Engineer: The target is a DUF952 domain-containing protein from Acidimicrobiia.

Target sequence: MPGNLYHAAIPEEWERARIAGSYTVSTRERSLDDEGFIHCSYHHQVEQVANNFYADLPDLMLLEIDPTQLNVAVLDENLDGGDERFPHVYGPVPLHAIVAASPWIRSPDGRYVLDAGD

Starting binder: MSRRRRKRVMRKFRRQAAKALQKAAMGKELTLEFTLEVGTLTFHKDANGDMTFDHDIDDEELVEEMKRFMKRLVKAYEQ

Here is the predicted structure of the unmutated complex.
Amino acid sequence: MPGNLYHAAIPEEWERARIAGSYTVSTRERSLDDEGFIHCSYHHQVEQVANNFYADLPDLMLLEIDPTQLNVAVLDENLDGGDERFPHVYGPVPLHAIVAASPWIRSPDGRYVLDAGD
Amino acid sequence: MSRRRRKRVMRKFRRQAAKALQKAAMGKELTLEFTLEVGTLTFHKDANGDMTFDHDIDDEELVEEMKRFMKRLVKAYEQ
Repeated sequence: MPGNLYHAAIPEEWERARIAGSYTVSTRERSLDDEGFIHCSYHHQVEQVANNFYADLPDLMLLEIDPTQLNVAVLDENLDGGDERFPHVYGPVPLHAIVAASPWIRSPDGRYVLDAGD
Repeated sequence: MSRRRRKRVMRKFRRQAAKALQKAAMGKELTLEFTLEVGTLTFHKDANGDMTFDHDIDDEELVEEMKRFMKRLVKAYEQ
């Protein structure tokens, strides 16, 4: 595992998770209950995910997850038929495992770009 | 069976397996039974960690996918 996991979250869904005590959204249209896992990204993958699935939104929350604080399995899988494997979290992500939640603002040219300092 | 049905069965199996293993005491022996629309699959893990499967599902490709997933999931909990 090359370090922490990342997840592009819709801000409203992040706010609900803060109130509920855990995060349970897999992708924009599918929950943990729908999919069976939460789709996450390694650091080098999250920019492409944001642009592929969320480019129409003006802002996101970039969640950083410490996998050592999860009590559920994380599997490195390719279930989509693409060229890459992604980390899938097979259960709820408790708030204490989310070590950072940063606003991520779409640039003026309509793309999400990950800053070098992030 | 159709590709859409196979995908739906696998999603339900992955969801059930993940929940079962979250709640399982990771002792030496473990037996889990999964009832799906396509049949039943029973997973056994003995004291040595050897994993075996019994099933009545008539779809070899689906069963092999279930076995692969289950083995990967169990190994993730054993680190």

Analyst: The complexes are computer models, so every structure and binding outcome is predicted rather than measured.

Engineer: Is the L73F variant predicted to be the better binder?

Analyst: No, predicted far worse. The binder's L73, in helix 2, only grazes the target's A73 and L75. With phenylalanine, the model cannot place the binder reliably, perhaps because the rigid ring needs more room. We keep the starting design.

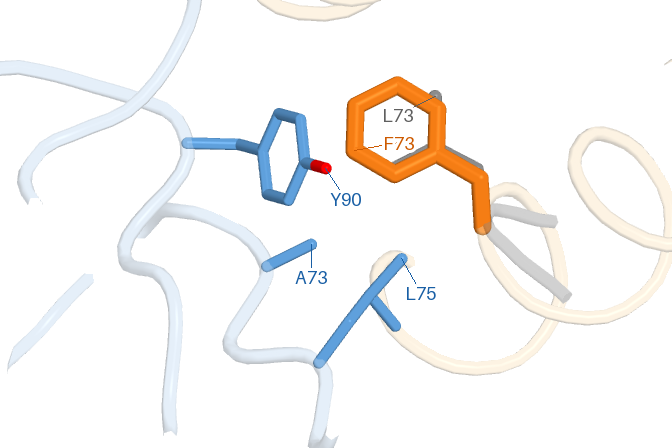
L73F beside target A73, L75 and Y90, with the old side chain gray, the new one orange and target residues blue. These views use one predicted model apiece and draw its polar contacts as dashes; some don't hold up in repeat predictions, and the text doesn't count them.

Engineer: Does R72H+Y77W improve or worsen binding?

Analyst: It worsens predicted binding. In helix 2, R72 hydrogen-bonds to the backbone of target D76, whereas the shorter histidine just rests against target L75. Tryptophan at binder position 77 keeps tyrosine's contact with target A73 but loses target V72. Either loss could matter, and neither substitution stays.

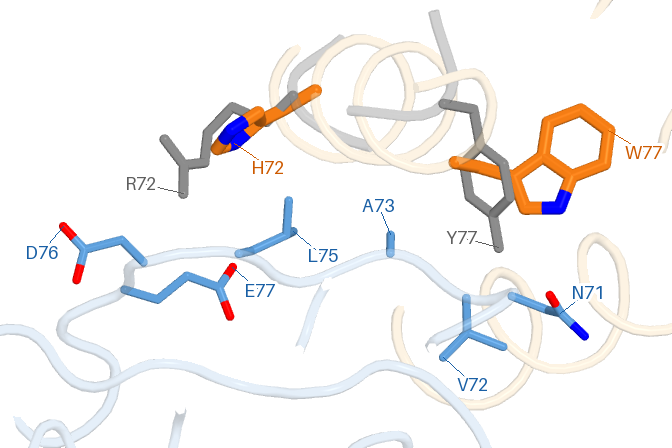
R72H+Y77W with target V72, A73, L75 and D76.

Engineer: Is R15D+F69Y harmful or helpful?

Analyst: Very harmful, the prediction says, with no dependable complex. R15, in helix 1, lies against target D33, so aspartate would bring like charges together. F69, in helix 2, meets target L75 and Y90, where an added hydroxyl might be poorly accommodated. The effects cannot be separated, and both are dropped.

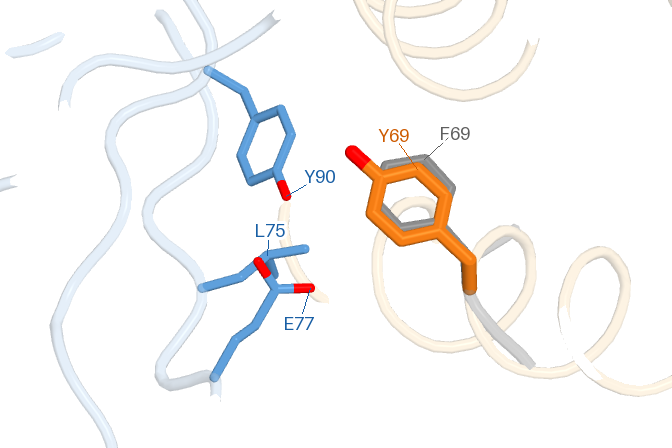
F69Y near target L75, E77 and Y90, with the variant laid onto the earlier design's pose.

Engineer: How does F13L stack up against the working design?

Analyst: Far ahead in predicted binding. Neither residue at this helix 1 position touches the target consistently. Elsewhere, binder R14 gains contact with target F37, and binder L73 settles against target L75. Leucine may let the helices seat better, though that is an inference. F13L joins the working design.

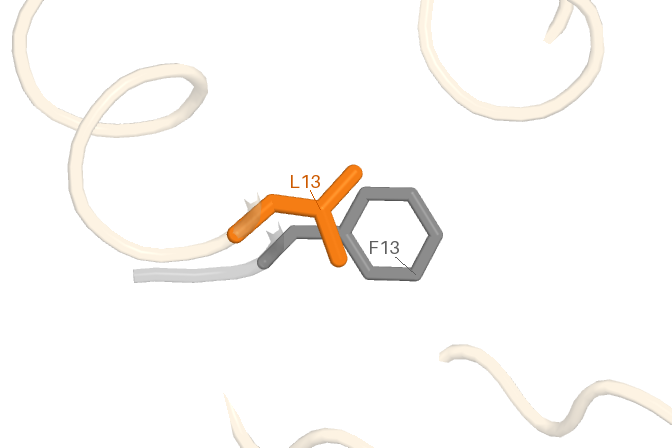
F13L, with no target residue close enough to draw.

Engineer: What does A18H do to binding?

Analyst: It weakens predicted binding. A18, in helix 1, sits against target G36 and Y90. Histidine keeps those and reaches target L32. However, binder R14 trades target L79 for G36, and binder R15 loses its hydrogen bond to the target's D33 backbone. The bulky ring may displace its neighbours, so alanine stays.

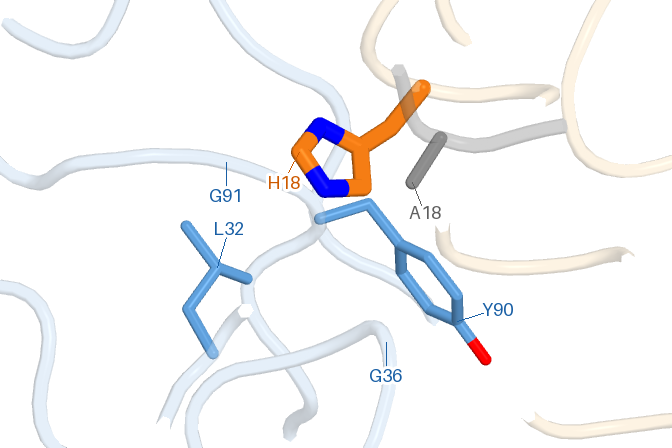
A18H among target L32, G36 and Y90.

Engineer: Is K19L+L73W predicted to bind better?

Analyst: No, predicted far worse, without a trustworthy binding arrangement. Leucine cannot make the salt bridge from helix 1's K19 to target D33. Tryptophan puts a large ring where binder L73 fits against target L75 and Y90. Either could contribute, and we take neither.

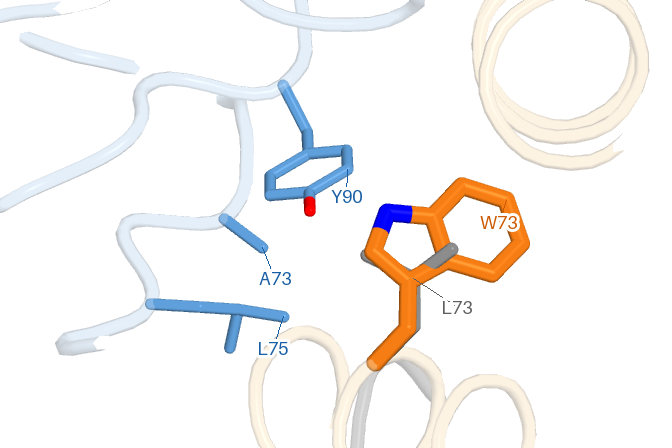
L73W beside target A73, L75 and Y90.

Engineer: Can you tell me whether R72M+L73F improves or worsens binding?

Analyst: It greatly worsens the prediction, leaving the binder's placement uncertain. In the working design, R72 bonds to the target's D76 backbone and forms a salt bridge with target E77. Methionine's side chain can do neither, and a ring again replaces binder L73. The pair is discarded.

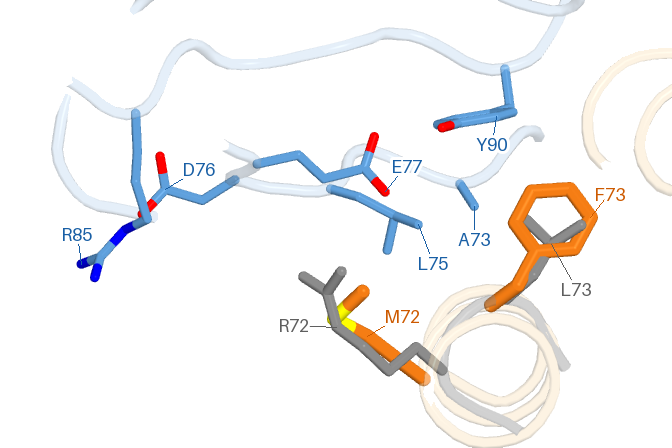
R72M+L73F with target L75, D76, E77 and Y90.

Engineer: Is L73F alone harmful or helpful, now that F13L is present?

Analyst: Very harmful, as modelled. This time the contacts can be read: phenylalanine touches target L75 and Y90, as leucine does, and adds target A73. That does not explain the drop, but every aromatic tried here accompanies a large loss, suggesting a shape mismatch. Leucine stays.

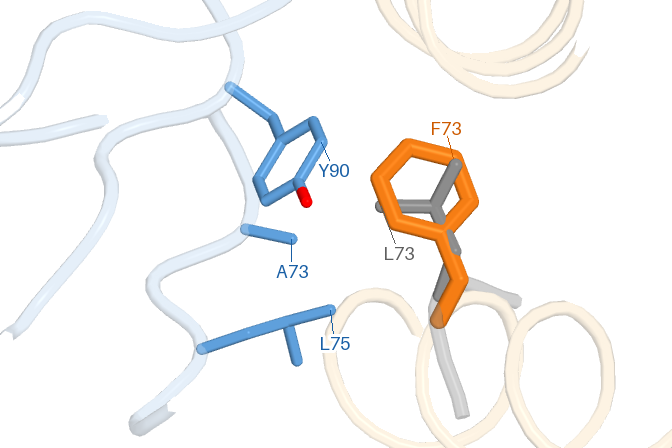
L73F against target A73, L75 and Y90.

Engineer: How does A18T compare with the working design?

Analyst: Ahead of it, by prediction. Threonine preserves alanine's contacts with target G36 and Y90 and adds a hydrogen bond to the G36 backbone. Binder R11 also gains a salt bridge with target E35, and binder Q22 meets target P92. A small polar side chain seems to fit where histidine may crowd. A18T is carried forward.

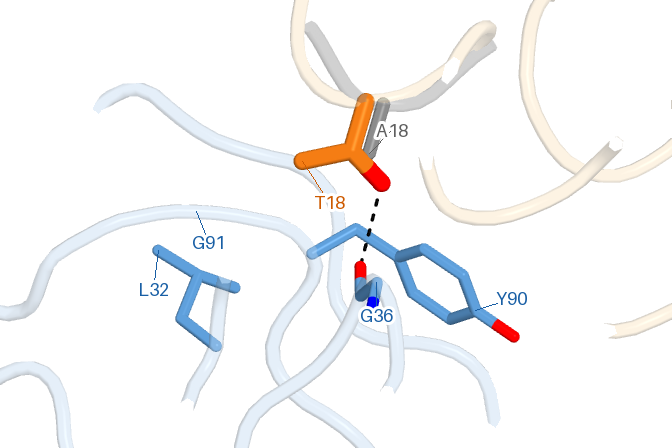
A18T beside target L32, G36 and Y90.

Engineer: What does Y77L do to binding?

Analyst: Nothing notable; predicted binding holds steady. Binder Y77 lies against target V72 and A73 and hydrogen-bonds to the target's Y90 backbone. Leucine retains only the V72 contact, so the ring and hydroxyl appear dispensable. With no gain, the working design stands.

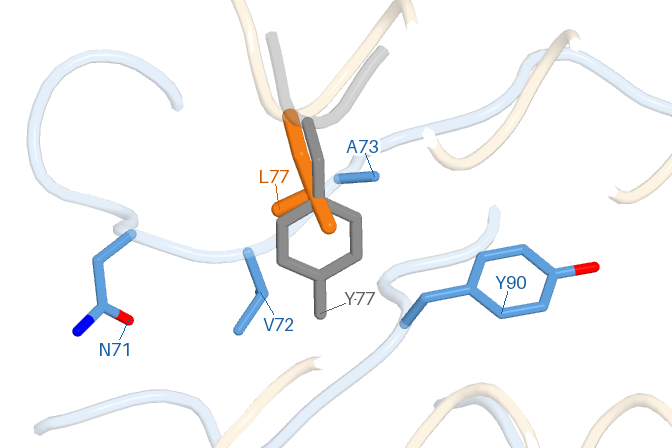
Y77L near target V72, A73 and Y90.

Engineer: Is R11A predicted to be the better binder?

Analyst: No, predicted comparable. R11, in helix 1, forms a salt bridge with target E35 but also sits near the positive target R30. Alanine still touches E35 and removes both the attraction and the repulsion, which may cancel. Binder R14 and R15 also rearrange their contacts. We keep R11.

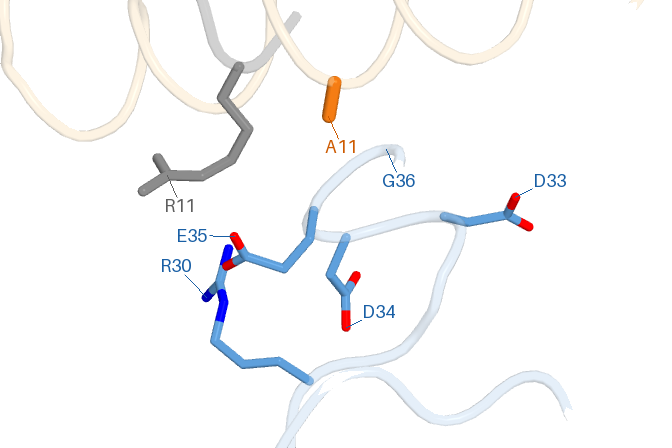
R11A near target R30, D34 and E35.

Engineer: Does K28Q improve or worsen binding?

Analyst: Neither; it looks neutral in the model. This binder loop position has no lasting target contact with either side chain. The salt bridge from binder R11 to target E35 disappears, again at no evident cost. K28 remains.

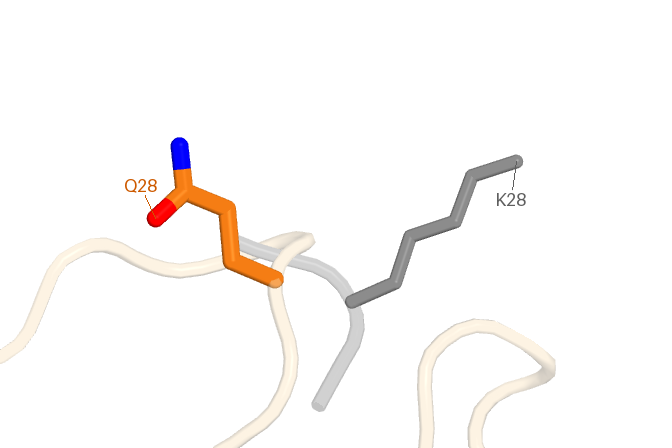
K28Q, with no target residue near enough to show.

Engineer: Is R15A+Y77D harmful or helpful?

Analyst: Helpful, according to the prediction. Binder R15 gives up its bond to the target's D33 backbone and its contact with target D34, and alanine only skims that stretch. Aspartate at binder position 77 merely brushes target N71, V72 and A73, losing tyrosine's hydrogen bond. Meanwhile, binder K19 gains a salt bridge with target D33, and binder R11 reaches target D34 but loses its E35 bridge. Smaller side chains may ease the fit, but neither substitution can be credited alone. Both enter the working design.

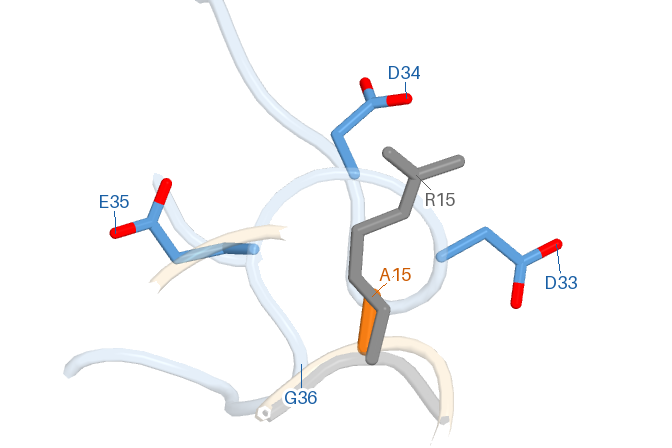
R15A beside target D33, D34, E35 and G36.

Engineer: How does R14Y+A76D stack up against the working design?

Analyst: Far behind in the prediction, with no convincing complex. R14, in helix 1, lies along target F37, L79 and Y90, and a stiff tyrosine may not follow that surface. In helix 2, aspartate puts a charge where A76 makes a nonpolar contact with target A73. Both are left out.

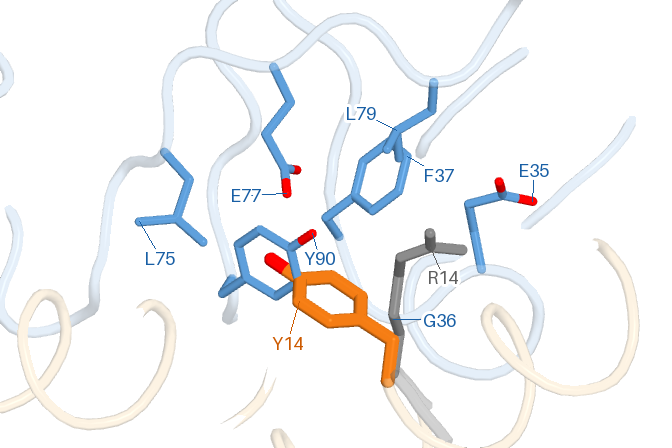
R14Y near target F37, L79 and Y90, with the variant superimposed on the earlier design's pose.

Engineer: What does R14M+A76R do to binding?

Analyst: It sharply weakens predicted binding, and placement is again unreliable. Methionine is flexible enough to mimic R14's stem against target F37, L79 and Y90, but lacks its charged tip. Arginine brings bulk and charge against target A73. Both pairs alter the same binder positions, so either position could be responsible. R14 and A76 stay.

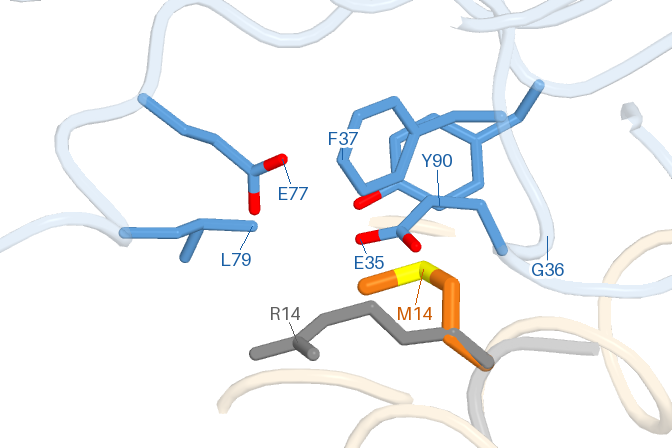
R14M near target F37, L79 and Y90, with the variant overlaid on the earlier design's pose.

Engineer: Is K19S predicted to bind better?

Analyst: No, predicted comparable, so K19 stays. Lysine touches target D33 and forms a salt bridge with it, while serine makes no persistent contact. That bridge seems to contribute little, which suggests tryptophan was the main problem in K19L+L73W.

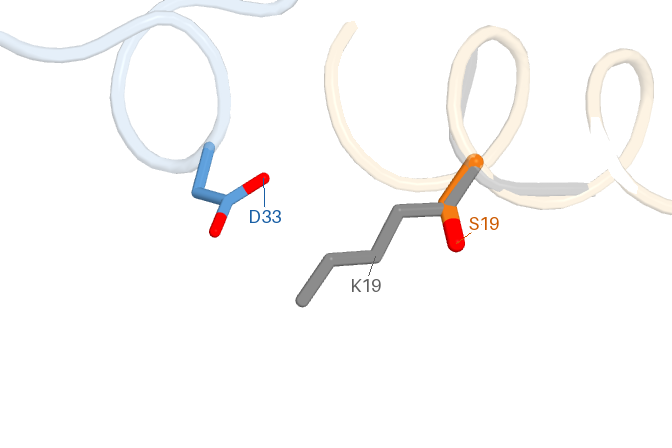
K19S beside target D33.

Engineer: Which design comes out best overall?

Analyst: The one carrying F13L+R15A+A18T+Y77D. It is predicted to bind far better than the start, with a confidently modelled interface.

Its sequence: MSRRRRKRVMRKLRAQATKALQKAAMGKELTLEFTLEVGTLTFHKDANGDMTFDHDIDDEELVEEMKRFMKRLVKADEQ

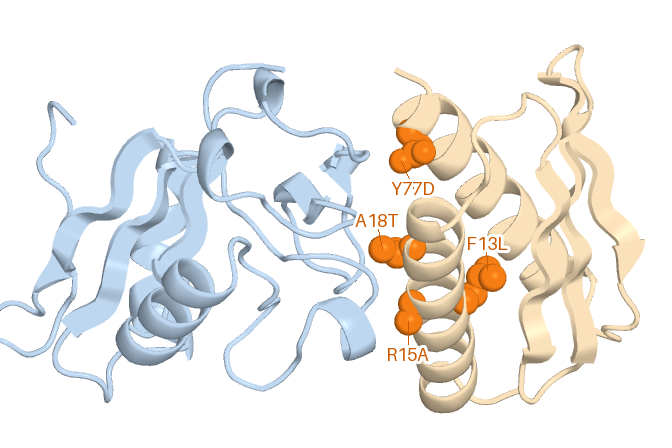
The whole final complex, with the target pale blue, the binder pale orange and side chains that differ from the start as orange spheres.

Engineer: What does this target want from a binder?

Analyst: The predictions favor two helices gathered around target Y90, which binder R14, T18, F69 and L73 all touch. On the binder, they favor leucine at 73 against target L75, small, polar threonine at 18 bonding to the target's G36 backbone, and leucine at 13, away from direct contact.

They also support keeping binder R14 along target F37 and L79, R72 reaching target D76 and E77, aromatic F69 and small A76, although these are only changed in pairs. Binder Q22 meets target P92 but is untested. Alanine at 15 and aspartate at 77 are favored together, while the salt bridges from binder 11 and 19 look individually optional.

The predictions argue against aromatics at binder 73, histidine at 18 and, less certainly, bulk or charge at 76. Around target Y90, a good fit appears to matter more than extra contact.